Scientist: The target is phenyloxazoline synthase MbtB from Actinomycetes, possibly one domain of it: MDKSPNPTEQDLRETLAPLLGIDPAEIDPDANLVVLGLSSLEIMRLISRWRKSGVPAQFDALVAAPTLNGWIAHFAAVTGAPAVESGTGR

The starting nanobody, numbered sequentially, is: EVQLVESGGGLVQPGGSLTLSCAASGFLSSFDLVAWYRQAPGKKRELVAGIESDGDTKYMDSVKGRFTISRDNAKNSVYLQMNSLRAEDTAVYYCAAYRDGPPGKEYWGQGTLVTVSS

Colleague: All structures and outcomes here are computed predictions, untested by experiment.

Scientist: What does changing the binder's leucine 33 to phenylalanine do?

Colleague: Leu33, in CDR1, rests against the target's Leu41, Met44 and Arg45. Predicted affinity decreases sharply, and no reliable pose emerges. The ring may not fit among the present neighbours.

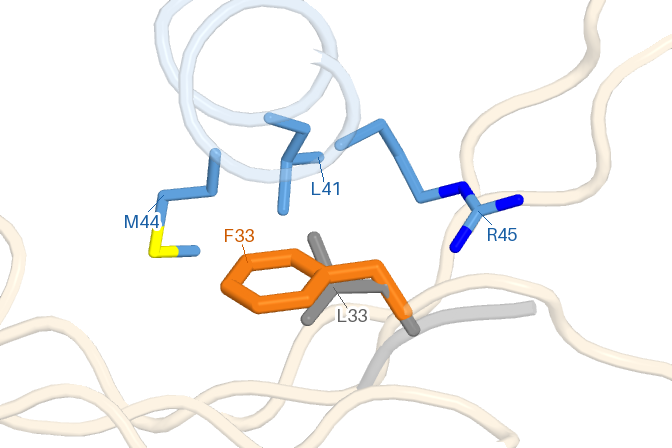
Leucine 33 to phenylalanine, overlaid on the earlier pose, with the old side chain gray, the new one orange, and target Leu41, Met44 and Arg45 blue. These views use one predicted model apiece and draw its polar contacts as dashes; the text follows the consensus of the predictions, so the two can differ.

Scientist: And threonine 57 to glutamine, in CDR2?

Colleague: Thr57 makes a backbone hydrogen bond with target Arg51. The substitution is predicted to be tolerated, without gain. Gln57 has no lasting contact, so that bond probably matters little.

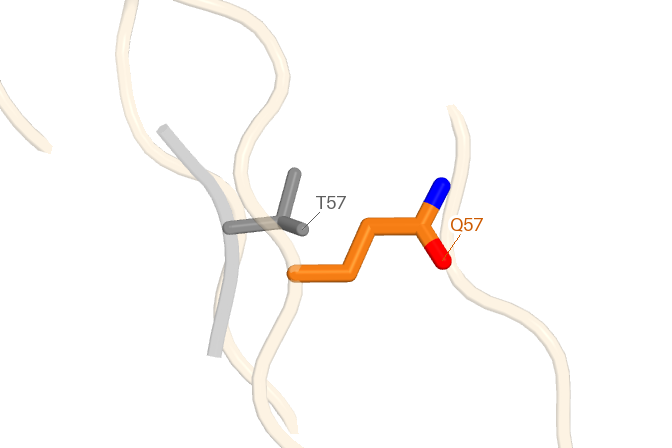
Threonine 57 to glutamine, with no target residue close enough to draw.

Scientist: What about lysine 58 to methionine?

Colleague: Lys58, also in CDR2, sits near the similarly positive target Arg51. This variant comes out ahead in the prediction and becomes the current lead. Met58 lies against target Met44 and Ile47, although binder Asp56 loses its salt bridge to Arg51. Trading repulsion for hydrophobic contact likely explains the gain.

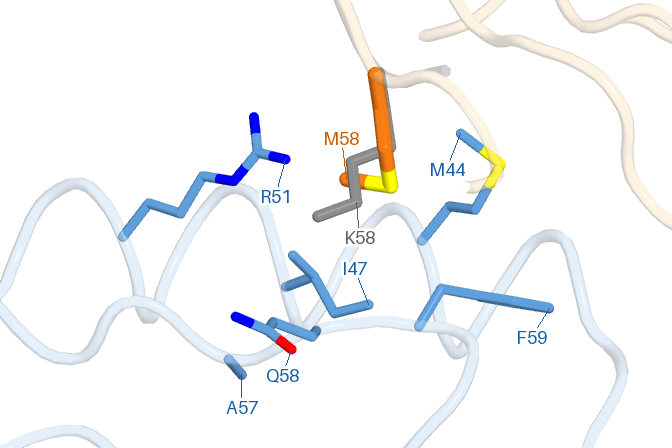
Lysine 58 to methionine, near target Met44, Ile47, Arg51 and Phe59.

Scientist: Suppose we combine aspartate 32 to histidine, glutamate 52 to serine, methionine 58 to tyrosine and tyrosine 98 to asparagine?

Colleague: On the target, Asp32 touches Arg45, Glu52 pairs with Arg45 and touches Ser48, Met58 meets Met44 and Ile47, and CDR3's Tyr98 covers Leu41, Glu42 and Arg45. Predicted affinity falls steeply, with no dependable pose. Disturbing three partners of Arg45 may contribute, but no single substitution can be blamed.

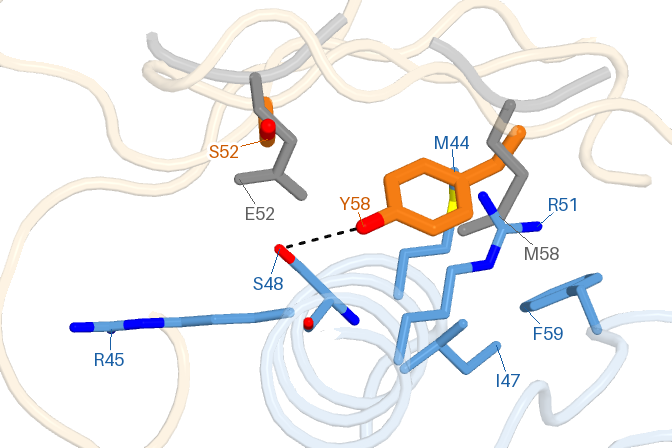
Methionine 58 to tyrosine and glutamate 52 to serine, near target Met44, Arg45, Ile47 and Ser48.

Scientist: How about glutamate 52 to serine, aspartate 56 to serine, tyrosine 98 to arginine and aspartate 100 to serine?

Colleague: Glu52 and Tyr98 engage target Arg45, Asp56 grazes target Lys52, and CDR3's Asp100 forms salt bridges with target Arg45 and Arg49. The set is predicted to be very damaging, and its placement is uncertain. Removing three acids and adding arginine probably suits this positive surface poorly.

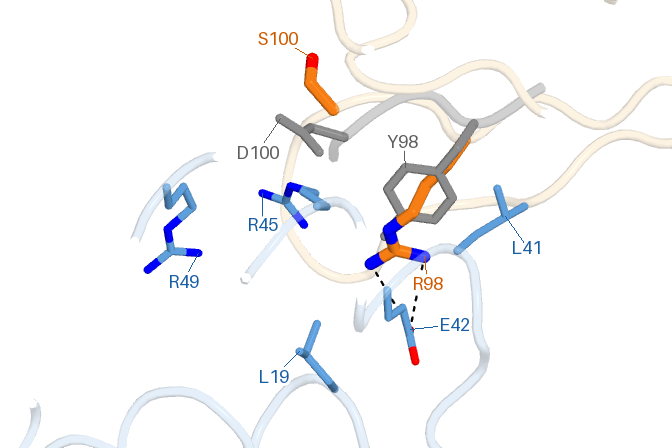
Tyrosine 98 to arginine and aspartate 100 to serine, near target Leu41, Glu42, Arg45 and Arg49.

Scientist: And aspartate 56 to glutamate alone?

Colleague: Asp56 only just reaches target Lys52. Predicted affinity is essentially unchanged, so the current lead stays. The longer Glu56 bridges to target Arg51 and Lys52, but such pairs may barely repay the cost of shedding water.

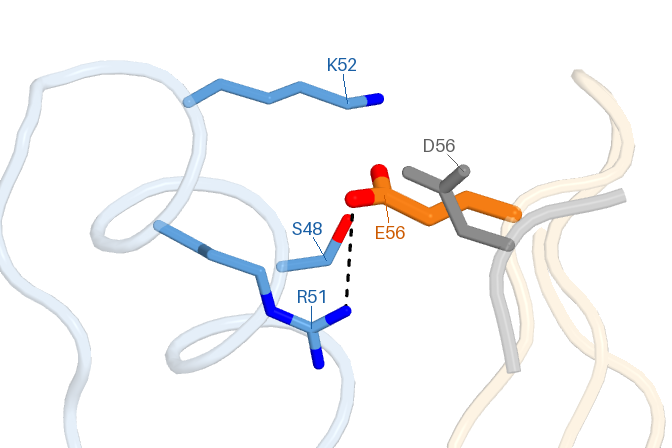
Aspartate 56 to glutamate, near target Ser48, Arg51 and Lys52.

Scientist: What does leucine 33 to phenylalanine do with Met58 present?

Colleague: Leu33 still contacts target Leu41, Met44 and Arg45. The variant comes out far behind in the prediction, again without a trustworthy pose. Met58 alone apparently cannot accommodate the ring.

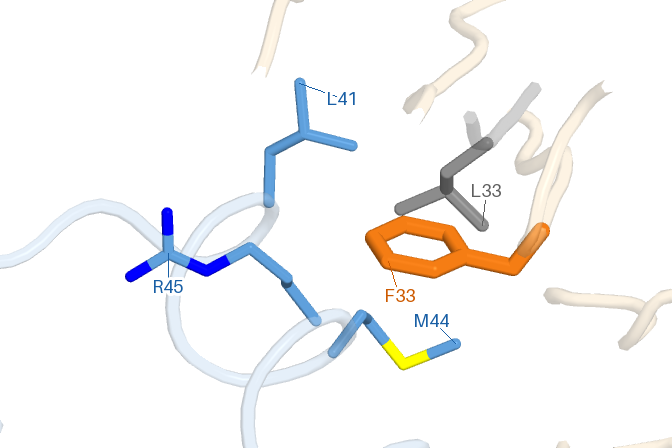
Leucine 33 to phenylalanine, beside target Leu41, Met44 and Arg45.

Scientist: What about aspartate 32 to serine, methionine 58 to alanine, aspartate 100 to arginine and glutamate 106 to leucine?

Colleague: On the target, Asp32 meets Arg45, Met58 meets Met44 and Ile47, and Asp100 pairs with Arg45 and Arg49. CDR3's Glu106 hydrogen-bonds to target Ser39 and touches Leu41. Predicted affinity decreases greatly. The binder docks differently, with Ser32 bonding to target Ser40, Ala58 on target Leu41, Met44 and Arg45, Arg100 on target Val34, and Leu106 on target Asp60. The charge reversal could contribute, but it isn't isolated.

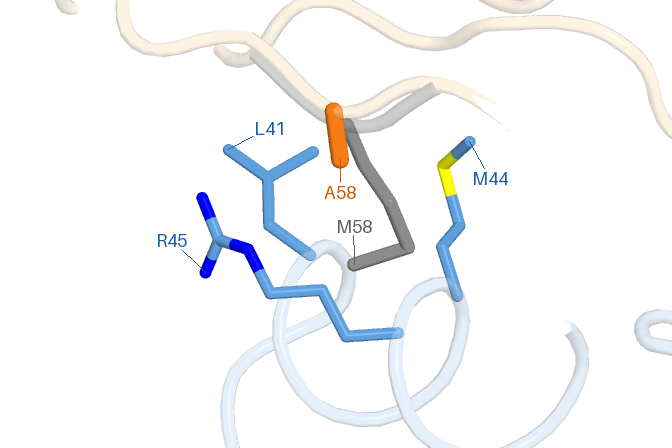
Methionine 58 to alanine, with the old binder overlaid on the new pose, near target Leu41, Met44 and Arg45.

Scientist: And methionine 58 to alanine by itself?

Colleague: Met58 leans on target Met44 and Ile47. Shortening it is predicted to be damaging. Ala58 scarcely reaches Met44, suggesting that methionine contributes packing beyond simply removing lysine's charge.

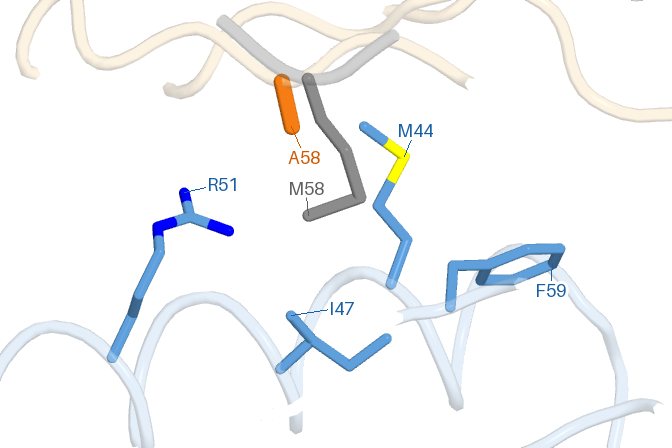
Methionine 58 to alanine, near target Met44, Ile47, Arg51 and Phe59.

Scientist: What happens with leucine 33 to phenylalanine, glutamate 52 to threonine, aspartate 56 to glutamate and threonine 57 to alanine?

Colleague: On the target, Leu33 covers Leu41, Met44 and Arg45, Glu52 engages Arg45 and Ser48, and Asp56 and Thr57 graze Lys52 and Arg51 respectively. Predicted affinity increases, and all four carry forward into the current lead.

The pose shifts. Phe33 keeps leucine's partners and adds target Ser48, which Thr52 also touches. Glu56 forms a salt bridge with target Arg51, while Ala57 has no stable contact. Binder Asp32 leaves target Arg45 for a backbone hydrogen bond with Ser48 and a salt bridge with Lys52, and framework Leu47 replaces Tyr37 against target Ser40. Perhaps the smaller residue at 52 makes room for the ring, though credit belongs to the combination.

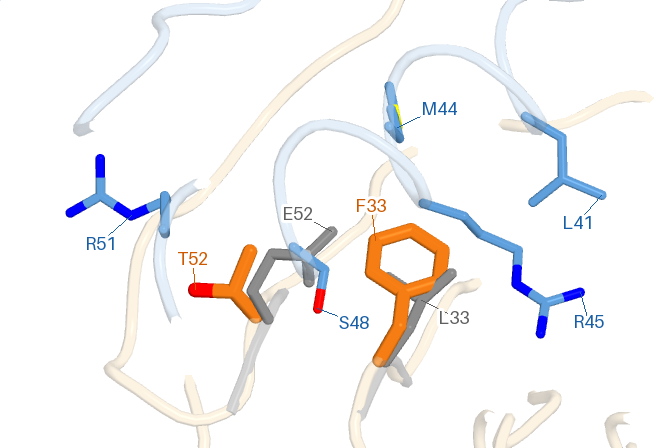
Leucine 33 to phenylalanine and glutamate 52 to threonine, with the old binder overlaid on the new pose, near target Leu41, Met44, Arg45 and Ser48.

Scientist: Next, threonine 52 to aspartate, aspartate 54 to glycine, methionine 58 to alanine and glutamate 106 to phenylalanine?

Colleague: Thr52 touches target Ser48, Asp54 pairs with target Arg51, and Met58 now contacts target Met44, Ile47 and Phe59. Glu106 has no consistent partner. The variant lands far behind in the prediction, with no convincing pose. Lost methionine packing and a lost salt bridge are plausible causes, though inseparable here.

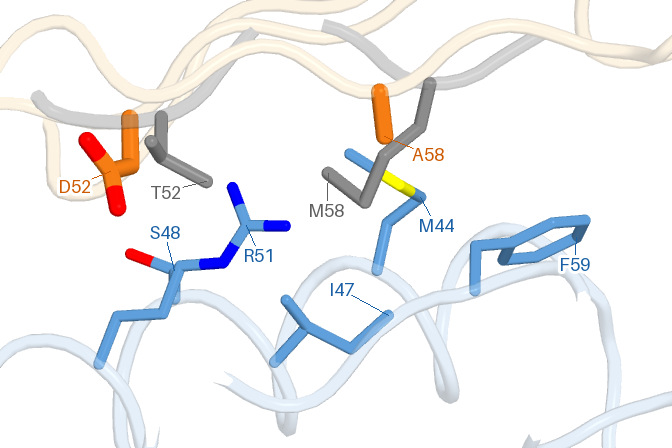
Methionine 58 to alanine and threonine 52 to aspartate, near target Met44, Ile47, Ser48 and Phe59.

Scientist: And tyrosine 98 to tryptophan?

Colleague: Tyr98 lies against target Leu41 and Arg45. Predicted affinity holds about level, so tyrosine stays. Trp98 touches the same pair, suggesting either ring serves.

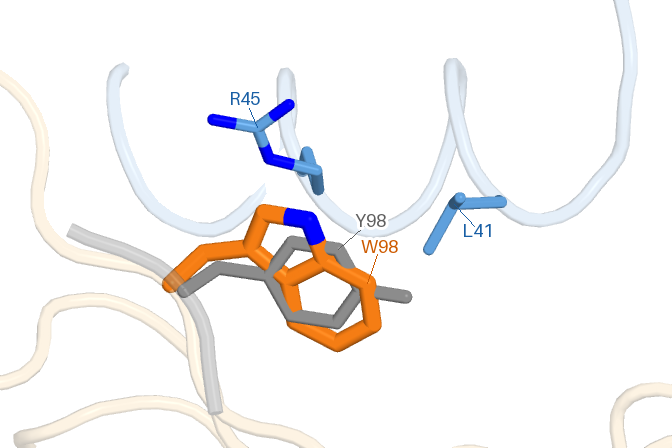
Tyrosine 98 to tryptophan, beside target Leu41 and Arg45.

Scientist: What about returning glutamate 56 to aspartate?

Colleague: Glu56 rests against target Arg51 in a salt bridge. Predicted affinity decreases. Asp56 keeps both the packing and the bridge, so the contacts don't explain the loss.

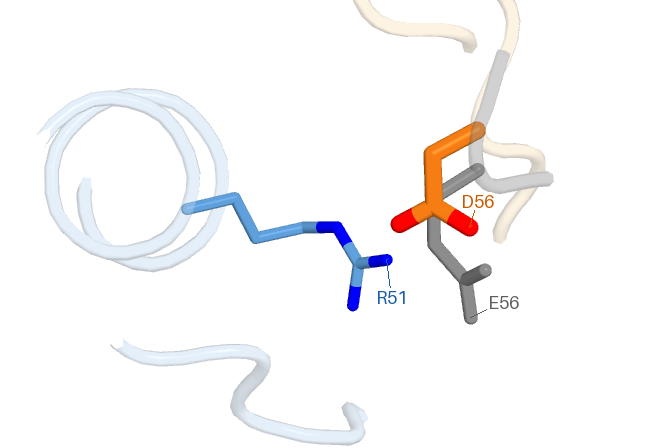
Glutamate 56 to aspartate, beside target Arg51.

Scientist: And serine 53 to glycine, in CDR2?

Colleague: Ser53 brushes target Lys52. The substitution is predicted to be tolerated but brings no gain and isn't kept. Gly53 merely skims target Ser48, so this position seems peripheral.

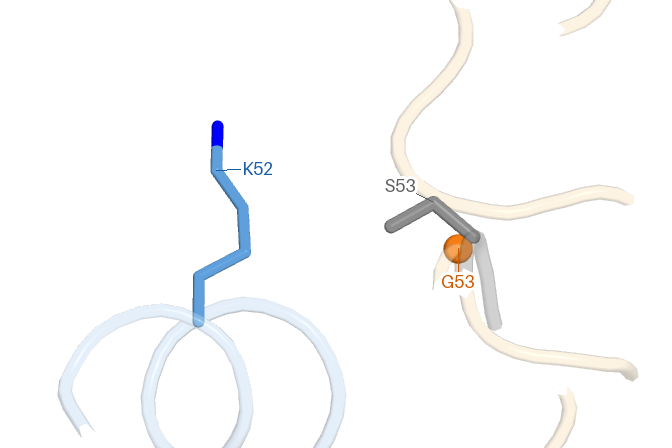
Serine 53 to glycine, near target Lys52.

Scientist: How does glycine 50 to alanine fare?

Colleague: Gly50, in CDR2, lightly touches target Met44. The added methyl is predicted to be highly damaging. Ala50 presses on Met44, while binder Leu47 and Met60 lose target Ser40, and Tyr98 loses target Leu41. It may act as a wedge between the surfaces.

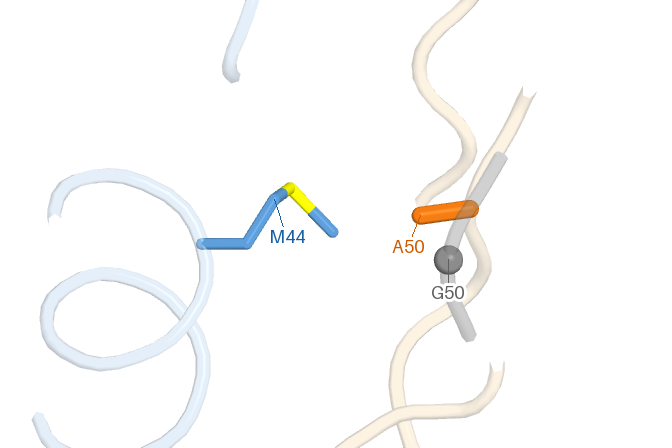
Glycine 50 to alanine, beside target Met44.

Scientist: What about phenylalanine 33 to leucine, threonine 52 to glutamate, alanine 57 to threonine and methionine 58 to lysine?

Colleague: On the target, Phe33 spans Leu41, Met44, Arg45 and Ser48, Thr52 meets Ser48, and Met58 covers Met44, Ile47 and Phe59. Ala57 has no regular partner. Predicted affinity drops sharply as the pose shifts. Leu33 misses target Ser48, Lys58 retains only target Met44, and Thr57 stays unengaged. Glu52 regains its bridge to target Arg45, but Asp32 loses target Ser48 and Lys52. Reduced packing probably contributes.

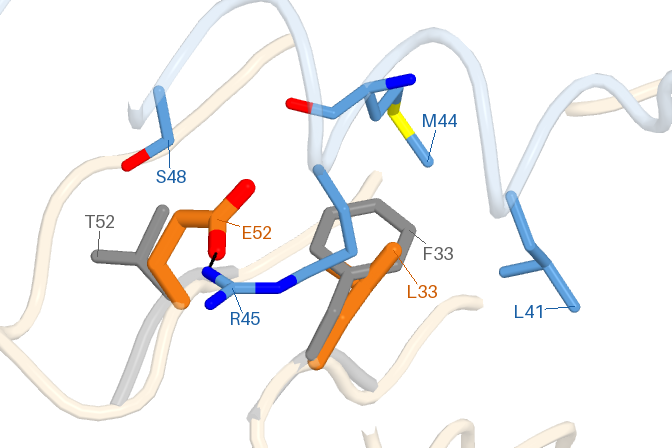
Phenylalanine 33 to leucine and threonine 52 to glutamate, with the old binder overlaid on the new pose, near target Leu41, Met44, Arg45 and Ser48.

Scientist: And aspartate 100 to glycine?

Colleague: Asp100 pairs with target Arg45 and Arg49. This variant comes out far behind in the prediction. Gly100 holds no contact and the binder shifts, separating Leu47 from target Leu41 and Thr52 from target Ser48. The acid likely anchors CDR3, though glycine's flexibility could also matter.

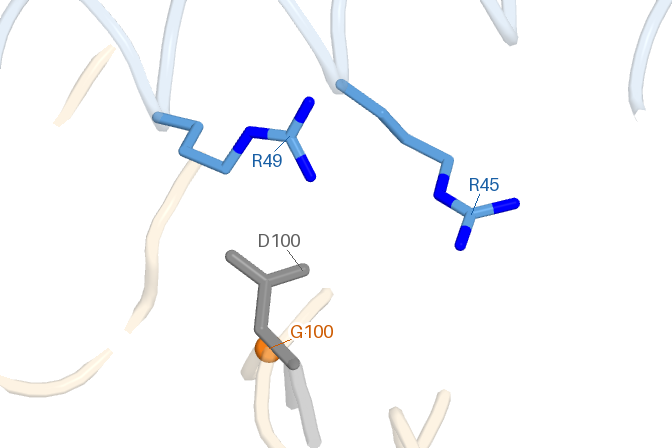
Aspartate 100 to glycine, near target Arg45 and Arg49.

Scientist: Which design is best overall?

Colleague: The one carrying Phe33, Thr52, Glu56, Ala57 and Met58, which is far ahead of the start in the prediction and has a confidently modelled interface: EVQLVESGGGLVQPGGSLTLSCAASGFLSSFDFVAWYRQAPGKKRELVAGITSDGEAMYMDSVKGRFTISRDNAKNSVYLQMNSLRAEDTAVYYCAAYRDGPPGKEYWGQGTLVTVSS

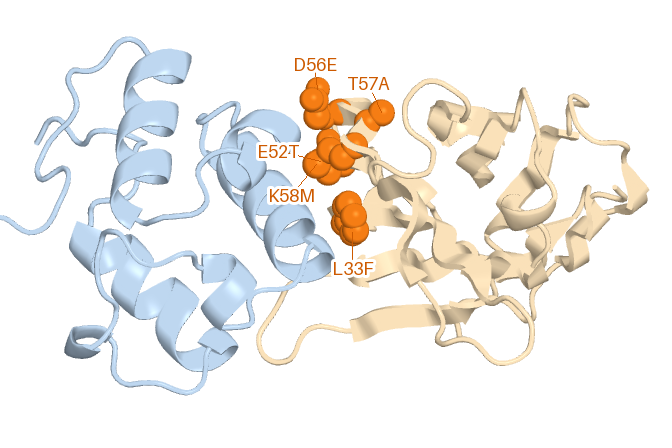
The final complex, with the target pale blue, the binder pale orange and side chains differing from the start as orange spheres.

Scientist: So what does this target want from a binder?

Colleague: The predictions favor hydrophobic packing on the target's helical Leu41, Met44, Ile47 and Phe59, with acids facing its Arg45, Arg49, Arg51 and Lys52. On the binder, that means methionine at 58, an aromatic ring at 98 and aspartate at 100, supported by Asp32, Asp54 and, in the final pose, glutamate at 56. Phe33 is favored only alongside the accompanying CDR2 substitutions, while positions 53 and 57 appear permissive. The predictions argue against enlarging Gly50, putting alanine or lysine at 58, or removing the acid at 100.